The starting design is a nanobody that lies across a mostly helical face of ribosomal protein L7Ae from Lachnospiraceae.

Target: MQNRTISMIGIAAKAGKVVSGEFSTEKAIKEFKAYLVIVAKDASDNTKKKFKNSTDFYKVKYVELFDKDELGRCIGKEFRASIAVTDENLANAILKTID

Starting nanobody: QVQLVESGGGLVQAGGSLRLSCTASGRGSSTDVSAWFRQAPGKEREFLATVLGDTDEAYYMDSVKGRFTISRDKGKNTVYLQMDSLKPEDTAVYYCTAVQNGPVFEFYWGQGTQVTVSS

Structure prediction before any mutation:
Amino acid sequence: MQNRTISMIGIAAKAGKVVSGEFSTEKAIKEFKAYLVIVAKDASDNTKKKFKNSTDFYKVKYVELFDKDELGRCIGKEFRASIAVTDENLANAILKTID
Amino acid sequence: QVQLVESGGGLVQAGGSLRLSCTASGRGSSTDVSAWFRQAPGKEREFLATVLGDTDEAYYMDSVKGRFTISRDKGKNTVYLQMDSLKPEDTAVYYCTAVQNGPVFEFYWGQGTQVTVSS
């Protein structure tokens, strides 16, 4: 488990810079507010395909990381298949922990 | 349980500087990431800066970039916020936070320290 990565996502959520759930994630992408989209590894193939296509079209960074339980917990929610980070500096900080 | 104690707040004139400290203590848990937030009267709590525990890489919101510096002293379990070129709009209660490294995902907050910047 990448404890630093999940901790940074949690900080971003406390900062009010994370949206979650399929509708909110897609909306953030389409409104050019998303700088990083994270989709759980155990999300459905349809969910992964949707967000791969959407992030590719809108030029948003896409990663598959963690399971739904982990993503939900780090942002204070139950299971979550997707999140979008809506601040560029925090998205970059999260990306640097992934290596 | 991790406890966070902030210090270093106070009254300062515009253009001045303050250094805030946040010391972590408590049972056997380490922290992965530390951060500073602030809350001005009548406003929502605002994220300012964060520092990664193992690399000392720091990230800042645009509002404080270039004026504030977050750093840590690993030996003292202490995180600092150096605040330079202070403006009256920096007046707020400043909070540090940390995330506990372990299987339970919890955020710890200090009680806050007041910073007042007079014009």
């Amino acid at each position: 488990m990448q404890n630093r990565t999940i901790s940074m996502i949690g900080i971003a959520a406390k900062a009010g810079k994370v949206v979650s759930g399929e509708f909110s994630t897609e909306k953030a992408i389409k409104e050019f507010k998303a700088y990083l989209v994270i989709v759980a590894k155990d999300a459905s193939d349809n969910t992964k395909k949707k967000f791969k296509n959407s992030t590719d079209f809108y030029k948003v960074k896409y990663v598959e990381l963690f399971d739904k339980d982990e993503l939900g917990r780090c942002i204070g929610k139950e299971f979550r298949a997707s999140i979008a980070v809506t601040d560029e500096n925090l998205a970059n900080a999260i990306l640097k922990t992934i290596d | 349980q991790v406890q966070l104690v902030e210090s270093g707040g106070g009254l300062v004139q515009a253009g001045g500087s303050l250094r805030l400290s946040c010391t972590a203590s408590g049972r056997g848990s380490s922290t992965d990431v530390s951060a500073w937030f602030r809350q001005a009267p009548g406003k929502e709590r605002e994220f300012l800066a964060t520092v990664l525990g193992d690399t000392d890489e720091a990230y800042y919101m645009d509002s404080v970039k270039g004026r504030f510096t977050i750093s840590r002293d690993k030996g003292k379990n202490t995180v600092y916020l150096q605040m330079d070129s202070l403006k009256p709009e920096d007046t707020a209660v400043y909070y540090c936070t940390a995330v506990q490294n372990g299987p339970v995902f919890e955020f710890y907050w200090g009680q806050g320290t007041q910073v007042t910047v007079s014009s």

Numbering runs sequentially along each chain, not by an antibody scheme. The binder's Val33, Val99, Phe105 and Phe107, with framework residues Phe37 and Phe47, cover the target helix carrying Ser7, Met8, Ile11 and Lys14. CDR2 reaches target Arg4 and Lys96, and the adjoining framework meets target Asn89. Nothing here is measured in a lab: every structure and every effect is a computed prediction.

The first mutant is L52F+V99I+N101W+F105L. In CDR2, Leu52 touches target Met8 and Thr97. In CDR3, Val99 rests on target Ser7 and Ile11, Asn101 hydrogen-bonds to Asn3, and Phe105 covers Ile6, Ser7, Gly10 and Cys74. In the prediction this looks like a better binder than the start, and all four substitutions carry forward. Phe52 lies against target Arg4 and Met8, Ile99 keeps the valine's partners, and Leu105 touches only Ile6. Trp101 meets target Asn3 and Arg4 and hydrogen-bonds to Ser7. Larger rings may cover the helix better, though no substitution is tested alone.

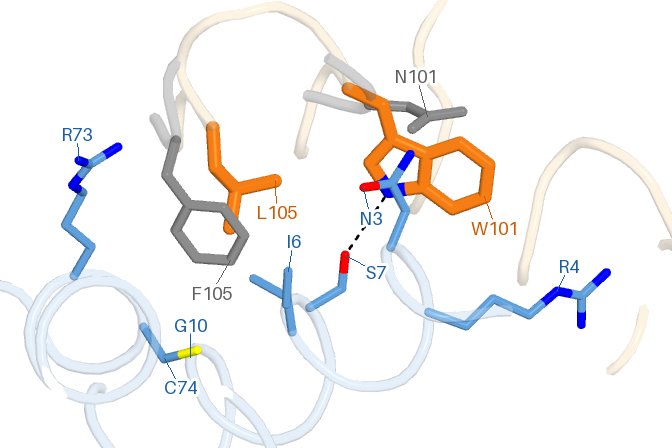
F105L and N101W near target Asn3, Ile6, Ser7 and Cys74, with old side chains gray, new ones orange and target residues blue. In every panel, a dashed line is a polar contact in that particular model; the description keeps to bonds found in a majority of the models.

F52Y+E57Y+Y59F+L105Y alters Phe52 on target Arg4 and Met8, Glu57 in a salt bridge with Arg4, Tyr59 on Ala93 and Lys96, and Leu105 on Ile6. The predicted change in binding is a large decrease. Tyr57 finds no steady partner, Tyr52 loses target Met8, Phe59 loses Lys96, and Tyr105 stays on Ile6. Giving up a charge pair along with nonpolar contact may explain the drop.

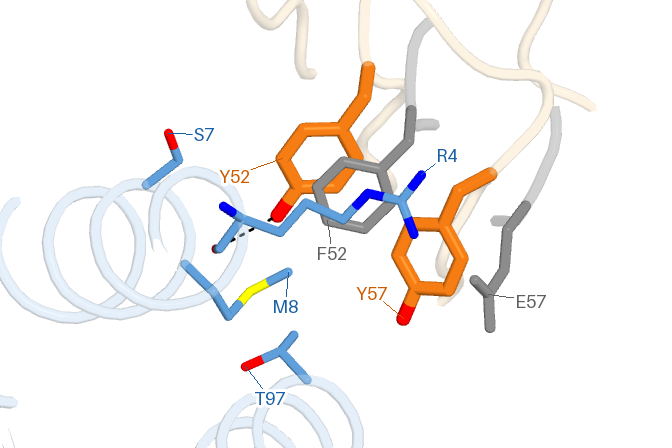
F52Y and E57Y near target Arg4, Ser7 and Met8.

V33L+F52I+D54P+T55V replaces Val33, which grazes target Ser7 and Ile11, and three CDR2 residues around target Arg4: Phe52 against it, Asp54 in a salt bridge and Thr55 in a hydrogen bond. These substitutions are predicted to weaken binding greatly. Leu33 settles onto target Ser7 and Ile11 and Ile52 keeps Arg4 and Met8, but Pro54 and Val55 have no lasting contact. Trp101 also loses its hydrogen bond to target Ser7. Proline may distort CDR2 besides removing a polar partner.

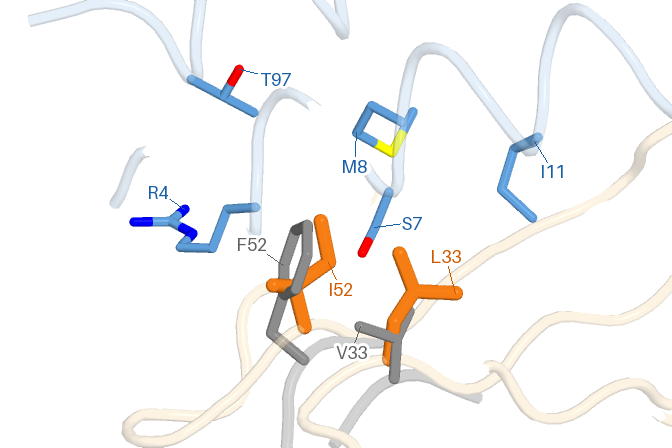
F52I and V33L near target Arg4, Ser7, Met8 and Ile11.

F52Y+Y59T+F107Y changes Phe52 on target Arg4 and Met8, Tyr59 on Ala93 and Lys96, and CDR3's Phe107 on Gly10, Ile11 and Lys14. Its modelled affinity is lower than that of the best design so far. Tyr52 keeps both partners and Thr59 meets target Asn89 and Ala93, while Tyr107 retains only Lys14. Glycine leaves a shallow nonpolar patch on the helix, where an added hydroxyl may fit poorly.

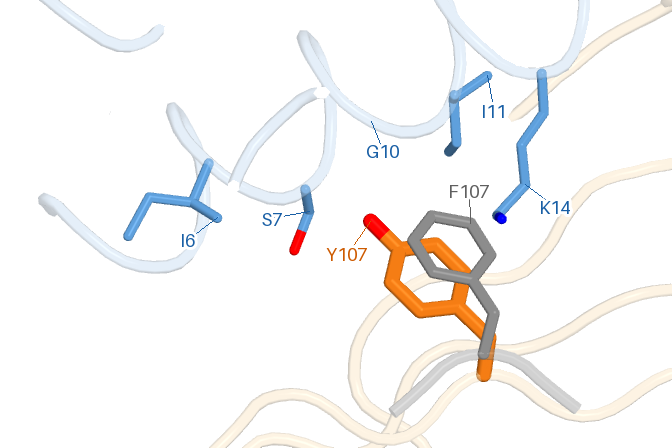
F107Y near target Gly10, Ile11 and Lys14.

T50I+F52W+I99N acts on Thr50 against target Met8 and Ile11, Phe52 against Arg4 and Met8, and Ile99 against Ser7 and Ile11. Versus the best design so far, it is expected to bind far more weakly. Trp52 keeps the same partners, but Ile50 holds only target Met8 and Asn99 just brushes Ser7. Both leave target Ile11, whose hydrocarbon side chain probably needs nonpolar cover that an amide cannot give.

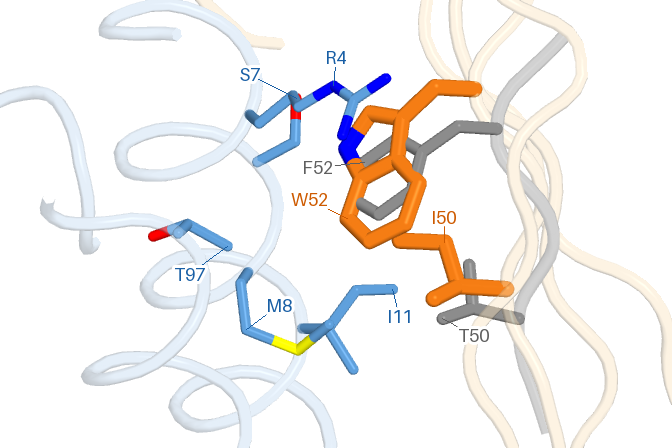
F52W and T50I near target Arg4, Met8 and Ile11.

D32L+V33A+A58T changes CDR1's Asp32 and CDR2's Ala58, neither in steady contact, and Val33, which grazes target Ser7 and Ile11. It looks like a better binder in the model and becomes the best design so far, keeping all three substitutions. Leu32 reaches target Asn3, Ala33 skims Ser7, and Thr58 stays clear. Elsewhere, Phe52 gains target Ser7, Trp101 gains Ile6, and Tyr59 hydrogen-bonds to Asn89, while Asp54 and Thr55 give up their bonds to Arg4. A less polar, reshaped CDR1 may let neighboring residues seat better.

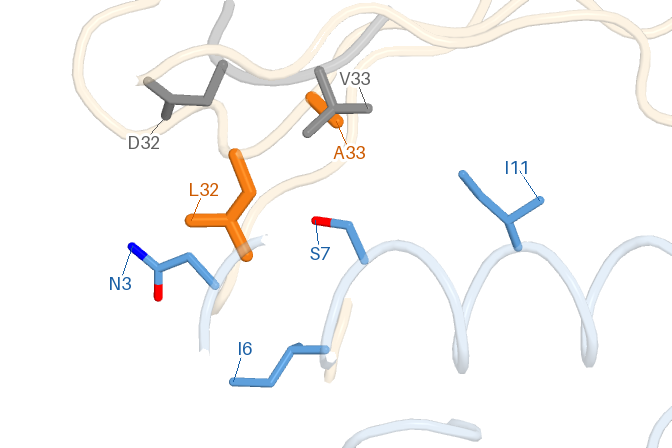
D32L and V33A near target Asn3, Ile6 and Ser7.

P103D+V104D+F107L falls entirely in CDR3. Pro103 makes a backbone hydrogen bond to target Arg73, Val104 rests on Arg73 and Gly76, and Phe107 spans Gly10, Ile11 and Lys14. The computed effect is a steep decrease in binding. Asp103 preserves the backbone bond, Asp104 scarcely reaches target Arg73, and Leu107 keeps only Lys14. Neither acid forms a salt bridge, so nothing appears to repay the lost nonpolar contact.

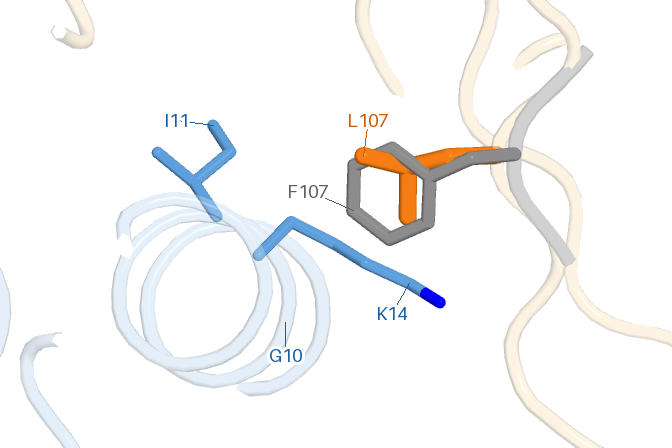
F107L near target Gly10, Ile11 and Lys14.

D54G+P103D+F107Q replaces Asp54, now only near target Met1 and Arg4, along with Pro103 at Arg73 and Phe107 over Gly10, Ile11 and Lys14. The combination is predicted to weaken binding sharply. Gly54 has no partner and Asp103 again keeps the backbone bond. Gln107 touches only target Lys14, and Tyr59 loses its hydrogen bonds to Asn89. A flexible amide is probably a poor substitute for a flat ring on this patch.

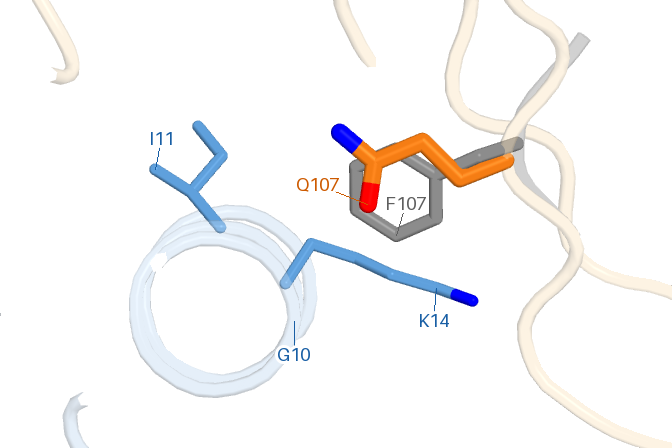
F107Q near target Gly10, Ile11 and Lys14.

I99V+W101L+G102R alters Ile99 on target Ile11, Trp101 now against Ile6, Arg73 and Cys74, and Gly102, whose backbone bonds to Arg73. Its affinity, as modelled, is lower than that of the best design so far. Val99 only grazes target Ser7, and neither Leu101 nor Arg102 holds a contact. The smaller side chains probably fall short, and the new arginine may be repelled by target Arg73.

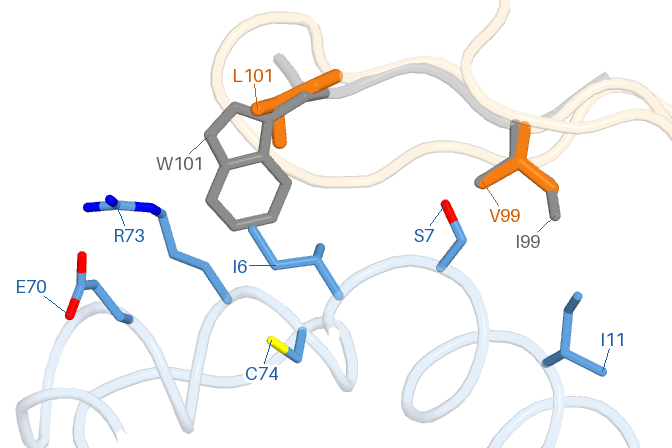
W101L and I99V near target Ile6, Ile11, Arg73 and Cys74.

T50M+E57F+F107E changes Thr50 on target Ile11, Glu57 paired with Arg4, and Phe107 over Gly10, Ile11 and Lys14. Against the best design so far, it is predicted to bind much more weakly. Met50 spreads across target Ser7, Met8 and Ile11, and Phe57 lies on Arg4 without the charge pairing. Glu107 has no steady contact despite the nearby target Lys14, suggesting that this site values nonpolar cover over opposite charge.

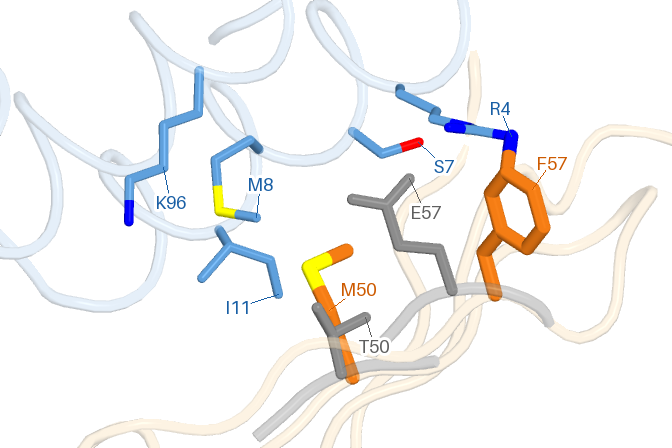
T50M and E57F near target Arg4, Ser7, Met8 and Ile11.

L32V+A33D+D54G+P103G replaces Leu32 on target Asn3, Ala33 near Ser7, Asp54 near Met1 and Arg4, and Pro103 bonded to Arg73. In the prediction it looks neither better nor worse than the best design so far, which stays. Asp33 gains a hydrogen bond to target Ser7, while Val32 and Gly54 touch nothing steadily and Gly103 only skims Arg73. The gain may offset the losses, or these positions may simply be tolerant.

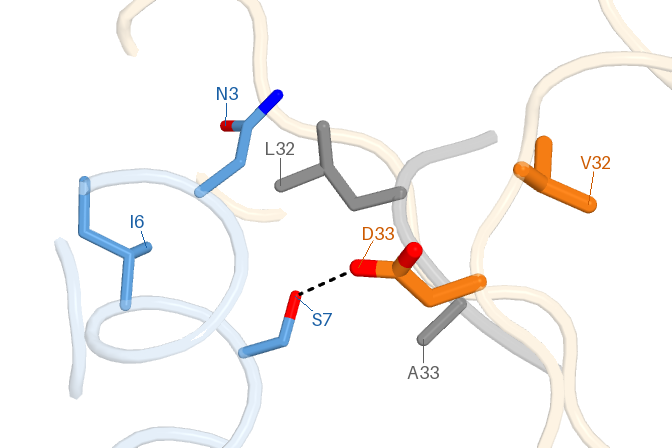
A33D and L32V near target Asn3, Ile6 and Ser7.

L32V+D54N+Y59W again changes Leu32 on target Asn3 and the loosely placed Asp54, together with Tyr59, which hydrogen-bonds to target Asn89 and rests on Ala93. The computed change in binding is essentially none, and nothing carries forward. Val32 keeps target Asn3, Asn54 has no partner, and Trp59 lies along Asn92, Ala93 and Lys96. The broader ring may make up for the tyrosine's hydrogen bonds.

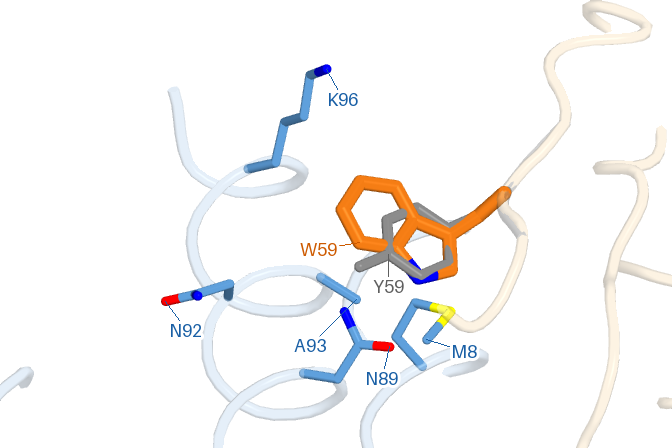
Y59W near target Asn89, Asn92, Ala93 and Lys96.

F52Y+T55K+L105T+F107N alters Phe52 on target Arg4, Ser7 and Met8, Thr55 near Arg4, and Phe107 over Gly10, Ile11 and Lys14. Its other site, Leu105, touches target Ile6 and Cys74 and bonds backbone to backbone with Arg73. Together the substitutions are expected to weaken binding severely. Tyr52 keeps only target Arg4, Lys55 has no partner, and Thr105 and Asn107 make just glancing contact. Small polar side chains probably cannot anchor CDR3 here.

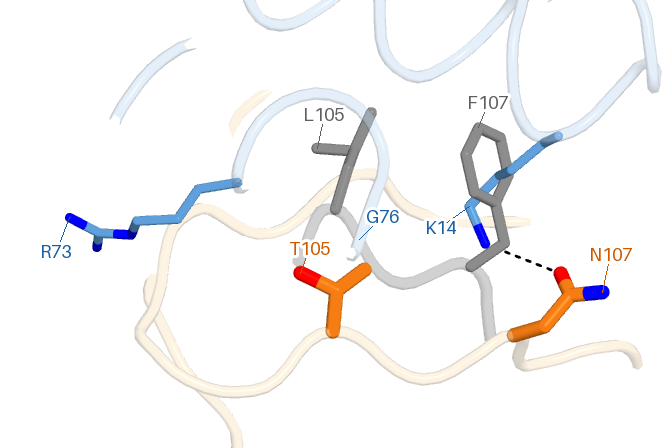
L105T and F107N near target Lys14, Arg73 and Gly76, with the old binder laid onto the new pose.

L32F+L105I+F107W substitutes Leu32 on target Asn3, Leu105 at Ile6, Arg73 and Cys74, and Phe107 over Gly10, Ile11 and Lys14. Its predicted affinity is far below that of the best design so far. Phe32 and Trp107 keep their predecessors' partners, while Ile105 retains only target Ile6. Tyr59 and Asp62 each lose a hydrogen bond to target Asn89. Altered shape may shift the whole binder, though the contacts only partly explain so large a drop.

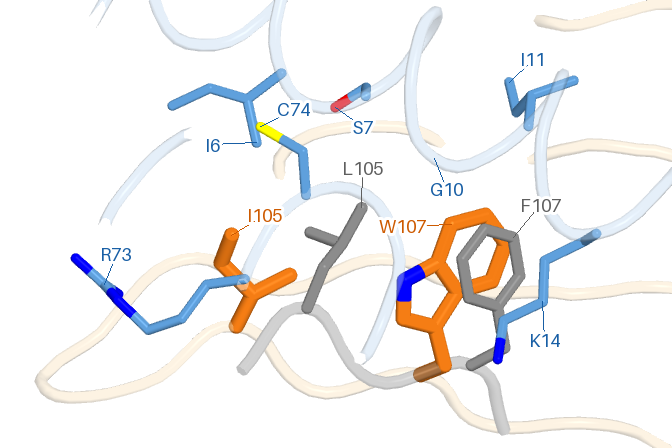
F107W and L105I near target Ile6, Gly10, Ile11, Lys14 and Cys74.

Y59S+W101L+V104T+F107S changes Tyr59 at target Asn89 and Ala93, Trp101 at Ile6, Arg73 and Cys74, Val104 at Arg73 and Gly76, and Phe107 at Gly10, Ile11 and Lys14. Compared with the best design so far, modelled binding is much weaker. Ser59 just brushes target Lys96, Leu101 and Thr104 lose contact, and Ser107 keeps only Lys14. Removing three rings likely leaves too little surface buried.

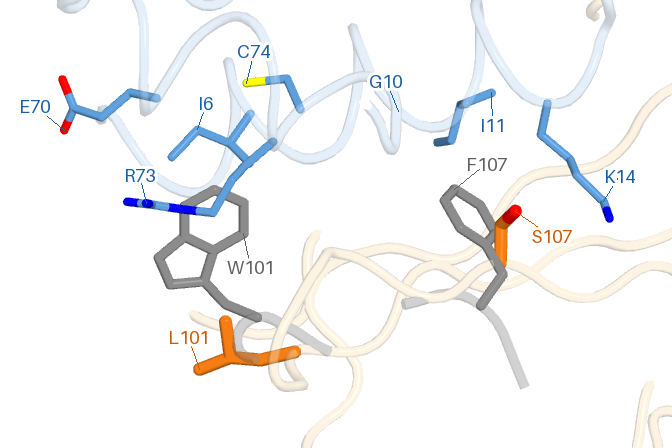
F107S and W101L near target Ile6, Gly10, Ile11, Lys14 and Arg73.

L32A+I99R+F107L replaces Leu32 on target Asn3 and both Ile99 and Phe107, which share target Ile11. It looks like a far worse binder in the prediction. The model cannot place it reliably, so its contacts are unknown. A charge beside target Ile11, combined with loss of the ring, is a plausible cause.

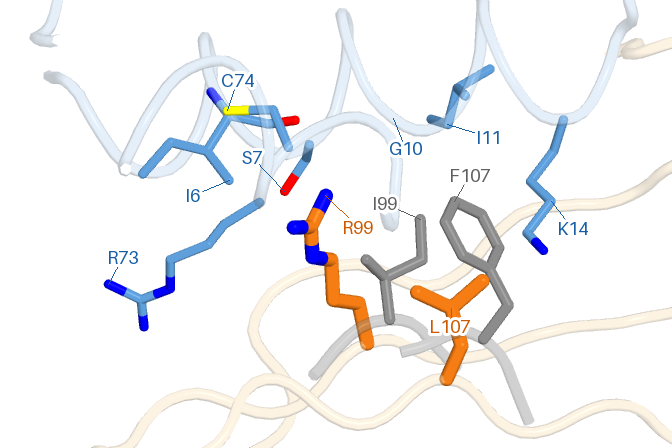
F107L and I99R near target Gly10, Ile11 and Lys14, with the mutant laid onto the earlier design's pose.

A33G+T50L+D54N+W101E changes Ala33 near target Ser7, Thr50 on Ile11, Asp54 near Met1 and Arg4, and Trp101 against Ile6, Arg73 and Cys74. The predicted result is a large decrease in binding. Gly33 and Asn54 have no steady partners, and Leu50 moves to target Met8. Glu101 merely grazes target Asn3 and does not pair with Arg73, again suggesting that this site needs a broad ring.

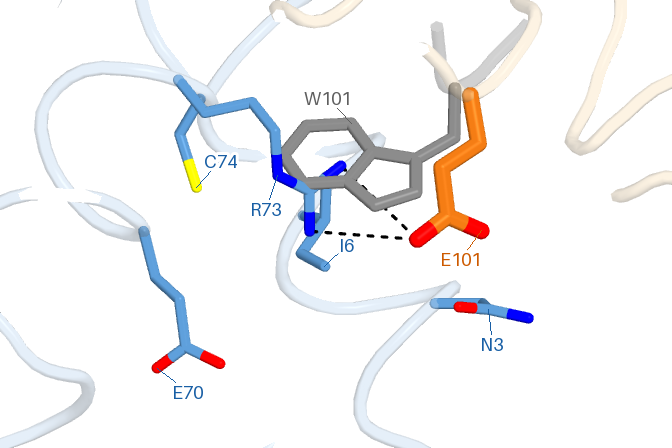
W101E near target Asn3, Ile6, Arg73 and Cys74.

The best design overall is the start with D32L+V33A+L52F+A58T+V99I+N101W+F105L. It is predicted to bind far better than the start, through a confidently modelled interface.

Final nanobody: QVQLVESGGGLVQAGGSLRLSCTASGRGSSTLASAWFRQAPGKEREFLATVFGDTDETYYMDSVKGRFTISRDKGKNTVYLQMDSLKPEDTAVYYCTAIQWGPVLEFYWGQGTQVTVSS

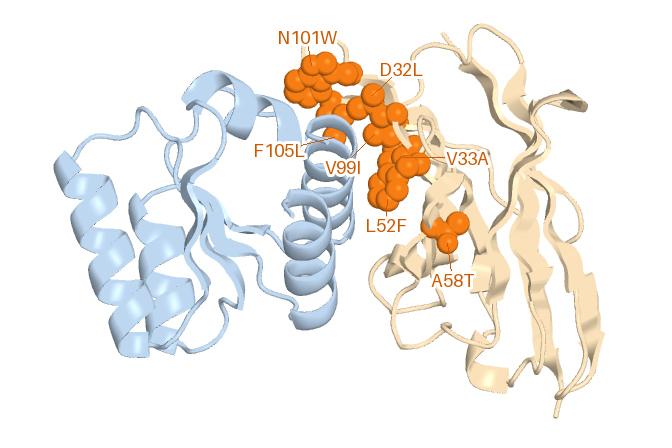
The whole final complex, with the target pale blue, the binder pale orange and side chains that differ from the start as orange spheres.

The predictions favor closely fitted nonpolar cover on the target helix from Ile6 to Lys14. In the binder, that means Phe107 over target Gly10, Ile11 and Lys14, Ile99 and the small Thr50 on Ile11, and Phe52 on Arg4, Ser7 and Met8, supported by framework Phe37 and Phe47. Trp101 and Leu105 bridge target Ile6 and Cys74, while the CDR3 backbone bonds to Arg73. At the edges, the predictions favor an acid at binder position 57 for target Arg4, and tyrosine or tryptophan at 59 beside target Ala93.

Binder positions 32, 33 and 54 appear to have some freedom. The predictions disfavor polar or charged side chains at 99, 101 and 107, and acids placed in CDR3 to catch target Arg73 or Lys14. Every mutant that replaces Phe107 fares worse, even with another aromatic. Since substitutions always come in groups, these preferences remain inferences, best supported where the pattern recurs.